# Nanobody design against an ArsR family transcriptional regulator

The target is an ArsR family transcriptional regulator from Thermoprotei.

Target sequence: MSREQNTEKKLSLKVVYEDPDVVVLRAPNEDQLMEILKNLLKDKPMSVKELHSYLSGLASEDKIRRALTKLVNEGKVYVMNDGKYVIVGLE

Starting nanobody, numbered sequentially along the chain: QLQLVESGGGLVQAGGSLRLSCTASGSADDMGWFRQGPGKEREFVAVINYDGSFTYYVDSVKGRFTISRDNAKNTLYLQMNSLKSEDTAVYYCAATNFGDYIIIYWGKGTRVTVSS

This is the structural model for those sequences.
């Protein structure tokens, strides 16, 4: 899976400052991260590790896990036995 | 401001091994490696969290590359085995600190050339 597929998630994050050595981004709040995760899961079921890879340095594993837990508690996502998360309503 | 200095790049024959190092001037939450091959965009290679409990690799390097870190030395490593010509790239160290702002630091890169 290439990083070109991560362009859509980067469009939802605001770059505050950038030079060749440093990029500063406003972190997505939990609601924004939940929406990003749902959009990624529309393509296919994914594990935390796969989702973290797509977000590649833009959200910590812990923040992803908390957002996924909230999506599961809200009935929008469920987790399969193999650890992959699936969006409710299929597509 | 966190500074990252890569080392360990060089010329190596296909099938060979190389170990990259990246020394950071301070601590970072996530650290990782990216690479940019000739005429290509920078691509993700591997990432490791602070205590090493989470690692992830792009499919093309799984089983061949191993990421690790030594937090006492603020140093990130990439062990690259079974190197292929398609691994030829400039390898960049990256470090991320999380908070209300996400701060991503980049190193200058170290060149790896894999010859047939």
């Amino acid at each position: 899976m290439s990083r070109e597929q991560n362009t859509e998630k980067k469009l939802s994050l605001k770059v505050v400052y950038e030079d060749p050595d440093v990029v500063v981004l406003r972190a997505p709040n939990e609601d924004q991260l939940m929406e990003i995760l749902k959009n990624l899961l529309k393509d296919k079921p994914m594990s935390v590790k796969e989702l973290h890879s797509y977000l590649s340095g833009l959200a910590s594993e812990d923040k992803i896990r908390r957002a996924l837990t909230k999506l599961v508690n809200e009935g929008k996502v469920y987790v399969m036995n193999d650890g992959k998360y699936v969006i409710v309503g299929l597509e | 401001q966190l500074q990252l200095v890569e080392s360990g790049g060089g010329l190596v024959q296909a099938g060979g091994s190389l170990r990259l190092s990246c020394t950071a001037s301070g601590s970072a939450d996530d650290m990782g490696w990216f690479r940019q091959g000739p005429g290509k965009e920078r691509e993700f290679v591997a990432v490791i969290n602070y205590d090493g409990s989470f690692t992830y690799y792009v499919d093309s390097v799984k089983g061949r590359f191993t990421i690790s870190r030594d937090n006492a030395k603020n140093t990130l490593y990439l062990q690259m085995n079974s190197l292929k010509s398609e691994d030829t790239a400039v390898y960049y160290c990256a470090a991320t600190n999380f908070g209300d702002y996400i701060i991503i630091y980049w190193g200058k890169g170290t060149r790896v050339t894999v010859s047939s």

All structures and binding outcomes here are computed predictions, not experimental measurements.

Candidate 1. Y101W+I104W places tryptophan at two binder positions. Y101 lies against target V16, V24 and R26, while I104 forms a backbone hydrogen bond with target V23. When the pair is applied, predicted binding to the target should weaken. The candidate has no reliable modelled pose. The larger rings may be hard to accommodate, but neither mutation can be blamed alone. The starting design remains the parent, the design on which the next candidate is built.

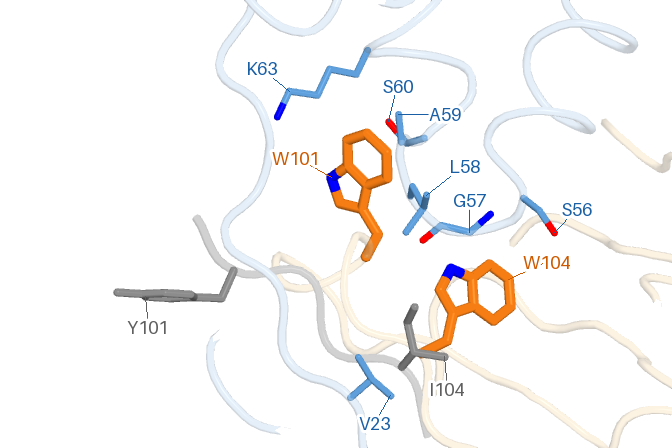
Y101W+I104W laid onto the parent's pose near target V23 and S56 to S60, with old side chains gray, new ones orange and target residues blue. The close-ups each come from a single predicted structure, whose polar contacts are dashed; the text goes by what most predictions agree on, which may be fewer bonds.

Candidate 2. T96A trims a binder threonine that rests against target G57. If this mutation is made, binding is predicted to be poorer. The binder cannot be placed with confidence, so the cause is uncertain, but alanine lacks a hydroxyl that could be useful beside the exposed backbone of a loop glycine. T96 stays.

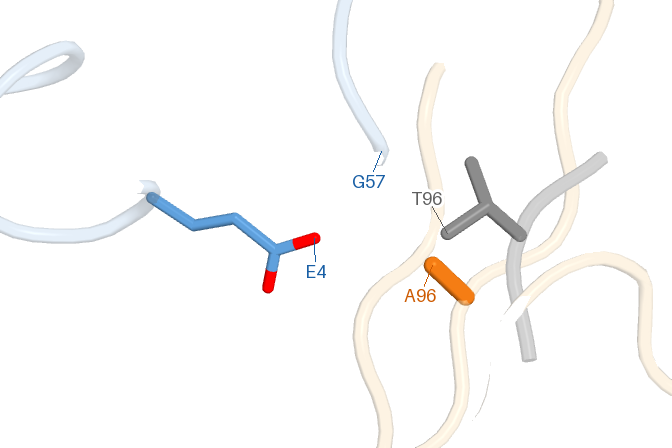
T96A, shown with target E4 and G57.

Candidate 3. Y101R replaces the binder ring covering target V16, V24 and R26 with a flexible, positive side chain. Following Y101R, the modelled complex shows impaired binding. No dependable pose emerges. Arginine probably covers the valines less well and may repel target R26, and the parent keeps Y101.

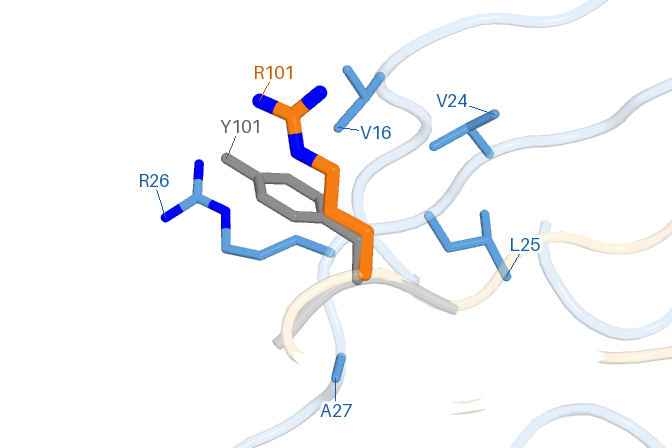
Y101R beside target V16, V24 and R26.

Candidate 4. T96I exchanges the hydroxyl of binder T96, which touches target G57, for an ethyl group. In the predictions, T96I appears to compromise binding. Its contacts cannot be assigned reliably. Since both a smaller and a larger nonpolar residue fare worse than threonine, polarity may matter here. The parent is unchanged.

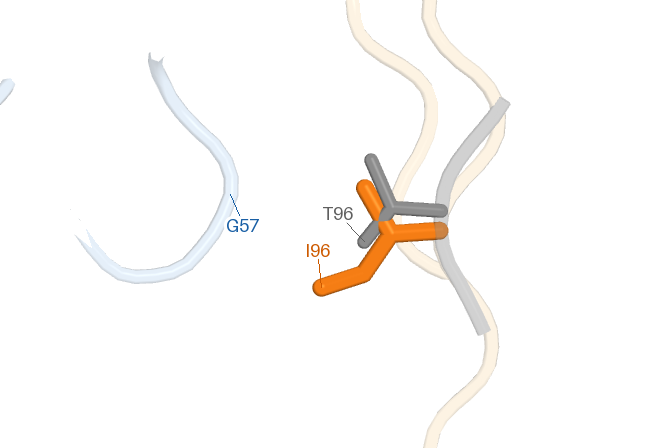
T96I next to target G57.

Candidate 5. I102G removes a binder side chain that sits against target A27 and L58, at a residue whose backbone pairs with target L25. The I102G variant is predicted to be a much weaker binder than the parent. It yields no trustworthy pose. Glycine likely gives up hydrophobic packing and also loosens a backbone that must stay extended to pair with the target. I102 is retained.

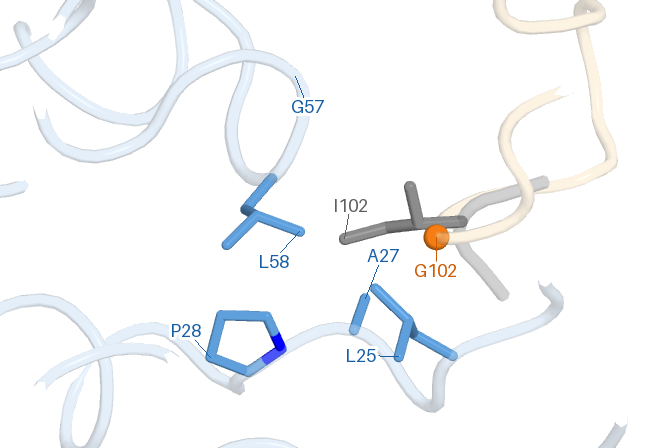
I102G laid onto the parent's pose, among target L25, A27, P28 and L58.

Candidate 6. D30E adds a methylene to the binder aspartate that hydrogen-bonds to target H52. When D30E is applied, contact with the target is expected to strengthen. E30 keeps the bond to H52 and also bonds to the backbone of target G57, while binder W106 gains contact with target E4. The extra reach plausibly lets one acidic group link the target's helix and the loop after it. This candidate becomes the parent.

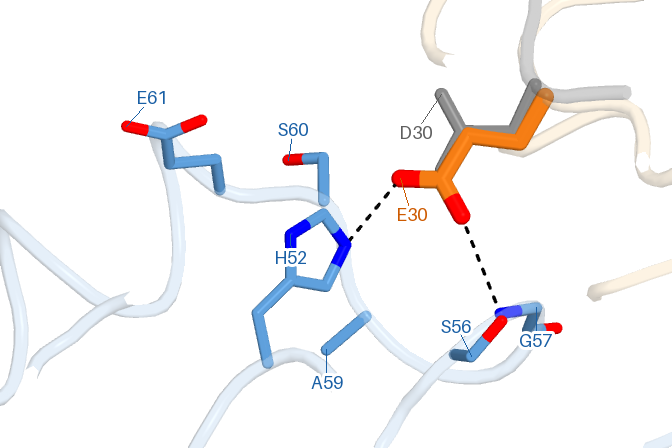
D30E with target H52, S56, G57 and A59.

Candidate 7. E30R+I102T reverses one charge and makes a hydrophobic residue polar. Binder E30 bonds to target H52 and G57, and I102 pairs with the backbone of target L25 while touching L25, A27 and L58. If both mutations are made, predicted binding is far poorer. No credible pose is found. Arginine may be unsuited to the polar site and threonine to the hydrophobic one, but their effects cannot be separated. Neither is kept.

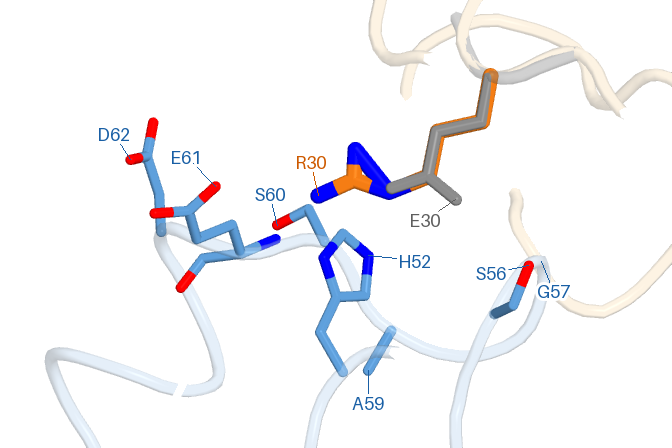
E30R laid onto the parent's pose near target H52, G57 and E61.

Candidate 8. D100G strips the side chain from a binder residue that meets target A27 through a backbone hydrogen bond. Following D100G, the complex shows reduced binding in the model. The bond to A27 survives, so the contacts do not explain the loss, although glycine may make the binding loop too flexible. D100 stays.

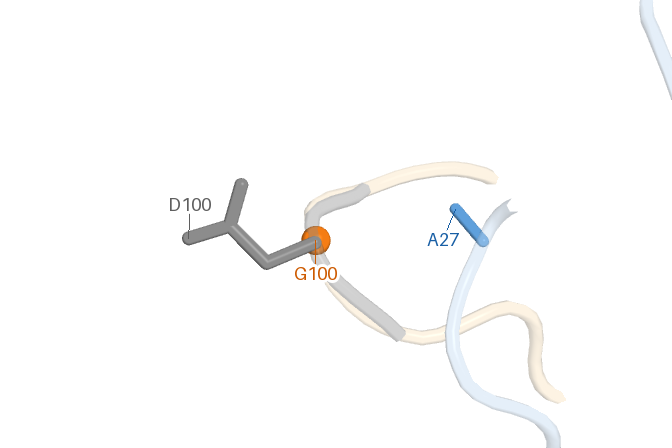
D100G opposite target A27.

Candidate 9. T96I is made on the parent carrying E30, where binder T96 both touches target G57 and hydrogen-bonds to its backbone. As computed, T96I appears to compromise binding. I96 still touches G57 but cannot form that bond. Binder E30 also loses its bond to G57, and W106 its contact with target E4. A bulkier, nonpolar group seems to disturb the polar network around this loop, and the mutation is dropped.

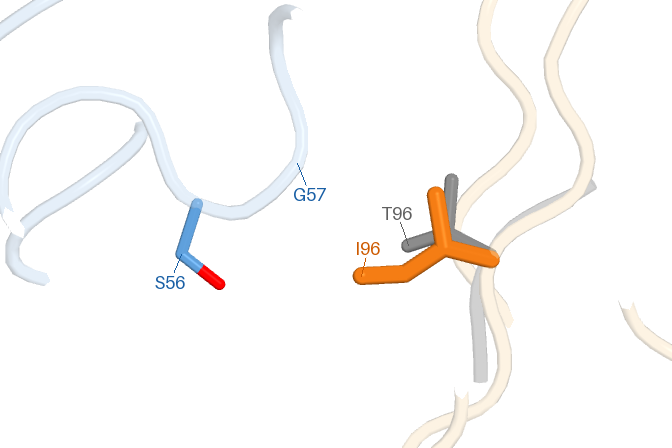
T96I beside target S56 and G57.

Candidate 10. E30Q turns the binder carboxylate that bonds to target H52 and the G57 backbone into a neutral amide. The E30Q variant is expected to bind far more weakly than the parent. Its position on the target is unresolved. Glutamine has nearly the same reach as glutamate, which suggests that the charge or hydrogen-bonding pattern of the acid matters as well as length. E30 remains.

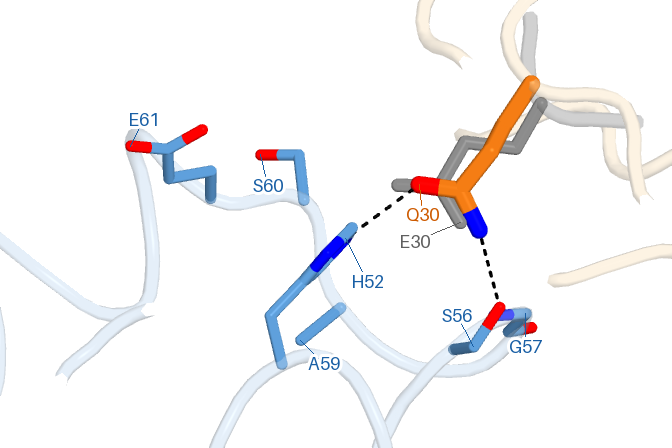
E30Q with target H52, G57, S60 and E61.

Candidate 11. Y56L puts a smaller, aliphatic side chain in place of binder Y56, which leans on K49 and S53 of a target helix. When Y56L is applied, modelled binding should strengthen. L56 keeps S53 and trades K49 for target R3. Binder F34 and A94 now touch target M1, and binder R42 gains a backbone hydrogen bond with target Q5, although W106 loses target E4. Leucine may let the target's N-terminal segment settle against the nanobody framework. The new parent carries D30E+Y56L.

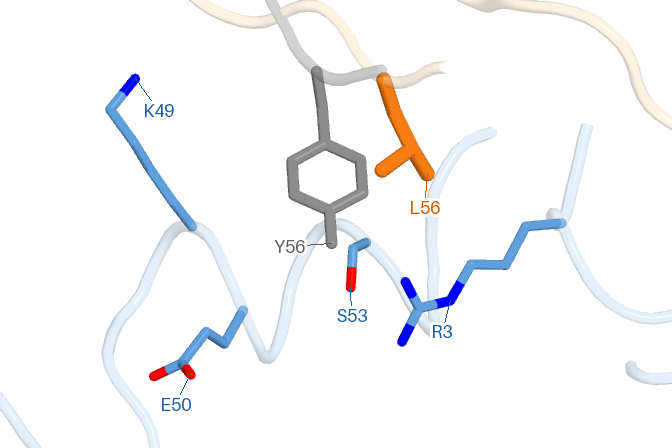
Y56L among target R3, K49, E50 and S53.

Candidate 12. Y105H gives the binder a smaller, more polar ring where Y105 covers target V22. If Y105H is made, binding is predicted to be much poorer. H105 only grazes target D21 and V22, and binder R42 and L56 lose their links to target Q5 and R3. The valine probably needs a broad, largely nonpolar partner, so Y105 is kept.

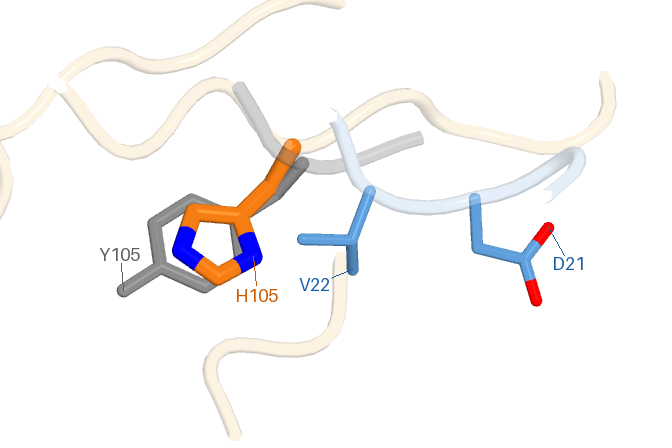
Y105H beside target D21 and V22.

Candidate 13. E30Q is made on the parent carrying L56, in which binder E30 still bonds to target H52 and G57. Following E30Q, the complex shows severely impaired predicted binding. Again there is no reliable pose. The added contacts with the target's N-terminus apparently cannot make up for the carboxylate, and the parent stands.

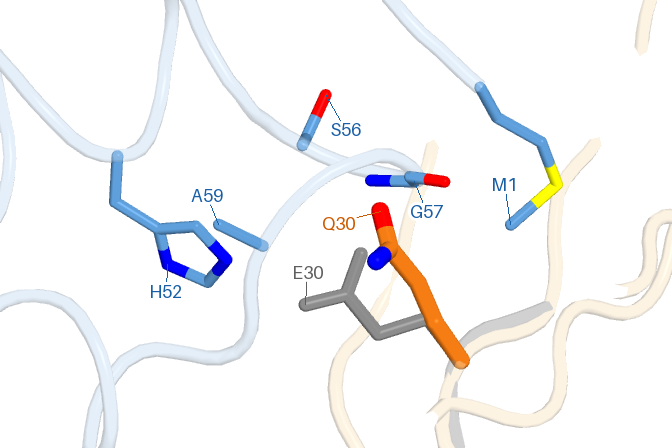
E30Q laid onto the parent's pose, with target M1, H52 and G57.

Candidate 14. V47Y introduces a large aromatic residue where binder V47 touches target M1. In the predictions, V47Y appears to weaken binding. Y47 reaches target S56 and G57, but binder F44 and L56 both lose target R3, and R42 loses its bond to target Q5. The ring may take up room that the target's N-terminal segment would otherwise use. V47 stays.

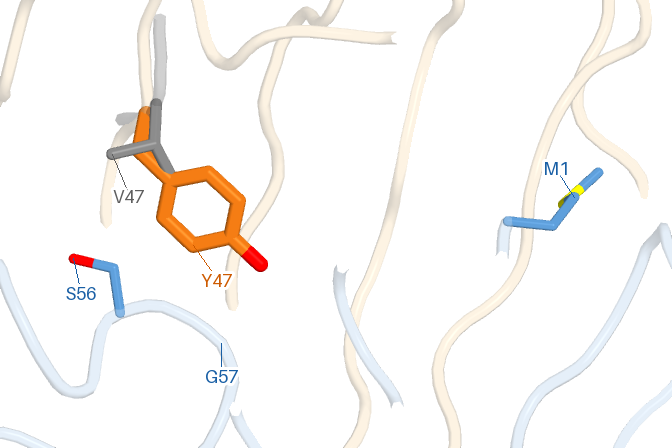
V47Y with target M1, S56 and G57.

Candidate 15. D100Q+Y105N installs two amides. In the parent, D100 pairs with the backbone of target A27 and Y105 rests on target V22. This variant is a weaker predicted binder than the parent. Q100 keeps the backbone bond, whereas N105 hardly reaches target D21 and V22. Binder F34, R42 and L56 lose their respective contacts with target M1, Q5 and R3. Uncovering V22 would fit the Y105H result, though D100Q may also contribute. Both are dropped.

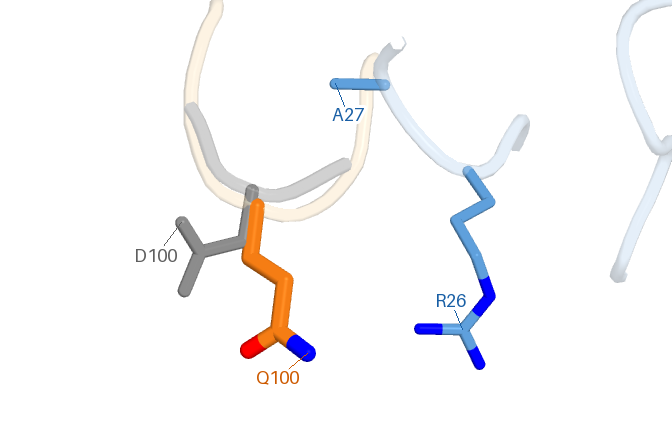
D100Q near target R26 and A27.

Candidate 16. T96S+I103V shortens two binder side chains by one carbon each. In this parent, T96 touches target G57 without a hydrogen bond, and I103 lies on target V24. When the pair is applied, contact with the target is predicted to strengthen. S96 touches G57 and bonds to its backbone, and V103 still meets V24. Binder V47 gains contact with target S56, and Y101 with target L25. Serine may orient its hydroxyl more freely, but the gain cannot be assigned to either mutation alone. Both pass into the parent.

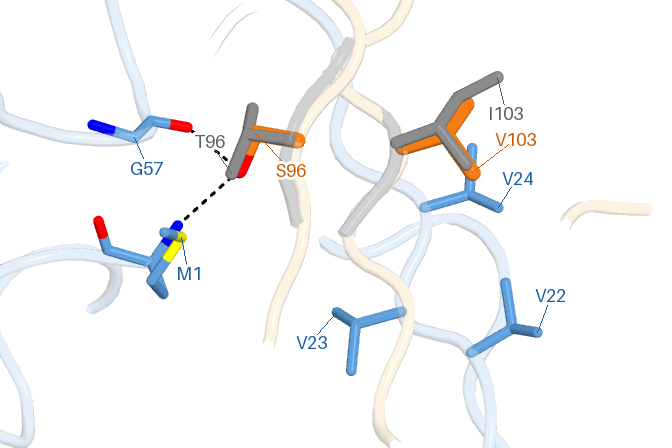
T96S+I103V with target M1, V22, V23, V24 and G57.

Candidate 17. A94F+S96A enlarges binder A94, which touches target M1, and removes the S96 hydroxyl that bonds to target G57. If these mutations are made, binding is expected to be far poorer. F94 only brushes target S56 and G57, and A96 touches G57 without the bond. Binder F34 loses target M1, and Y101 loses target L25. Crowding around M1 and the missing hydroxyl could both contribute. The parent is unchanged.

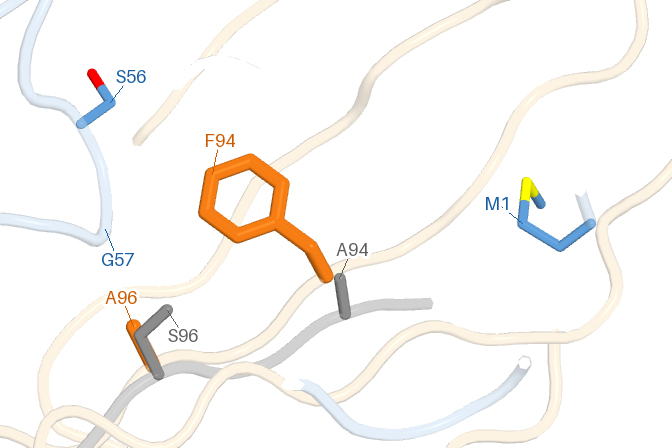
A94F+S96A near target M1, S56 and G57.

Candidate 18. F98G+G99A removes the binder ring that spans target G57, L58, A59 and S60, and adds a methyl to G99, which has only marginal contact with target A27. Following these mutations, computed binding is greatly impaired. No dependable pose results. Loss of the aromatic cover on the loop is a plausible cause, although alanine at 99 may also restrict the backbone. Neither is carried forward.

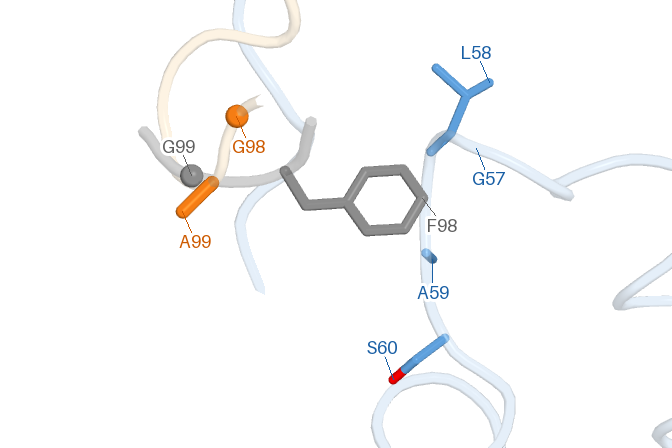
F98G+G99A against target G57, L58, A59 and S60.

The best design overall is candidate 16, which carries D30E+Y56L+T96S+I103V. It is predicted to bind far better than the starting nanobody, and its interface is modelled with confidence.

Final sequence: QLQLVESGGGLVQAGGSLRLSCTASGSADEMGWFRQGPGKEREFVAVINYDGSFTLYVDSVKGRFTISRDNAKNTLYLQMNSLKSEDTAVYYCAASNFGDYIVIYWGKGTRVTVSS

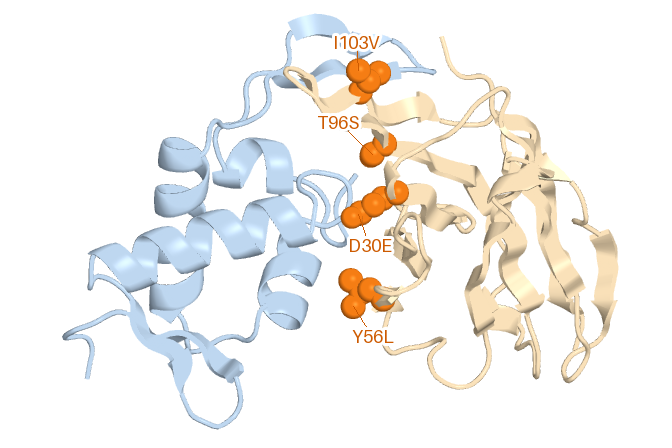
The whole final complex, with the target pale blue, the binder pale orange and the side chains that differ from the start as orange spheres.

The predictions favor a binder that pairs its backbone with the target's strand: binder D100, I102, I104 and W106 bond to target A27, L25, V23 and D21, respectively. Hydrophobic and aromatic side chains flank this pairing, with Y101 over target V16 and V24 to R26, I102 against L25, A27 and L58, valine or isoleucine at 103 on V24, and Y105 on V22. Binder K108 adds a salt bridge to target D21, though no candidate tests it.

At target H52 and the loop that follows, the predictions favor an acid at binder position 30, with glutamate ahead of aspartate, and a small hydroxyl-bearing residue at 96. Both can bond to the backbone of target G57, while binder F98 covers the loop. Near the target's N-terminus they favor leucine at binder position 56 and compact residues at 47 and probably 94, which appear to leave room for target M1 and R3.

The changes they disfavor in the binder are loss of the acid at 30, nonpolar residues at 96, glycine at 100 or 102, arginine at 101, smaller polar residues at 105 and a bulky ring at 47. Tryptophans at 101 and 104, phenylalanine at 94 and removal of the F98 ring also look unfavorable, but that evidence comes only from paired mutations.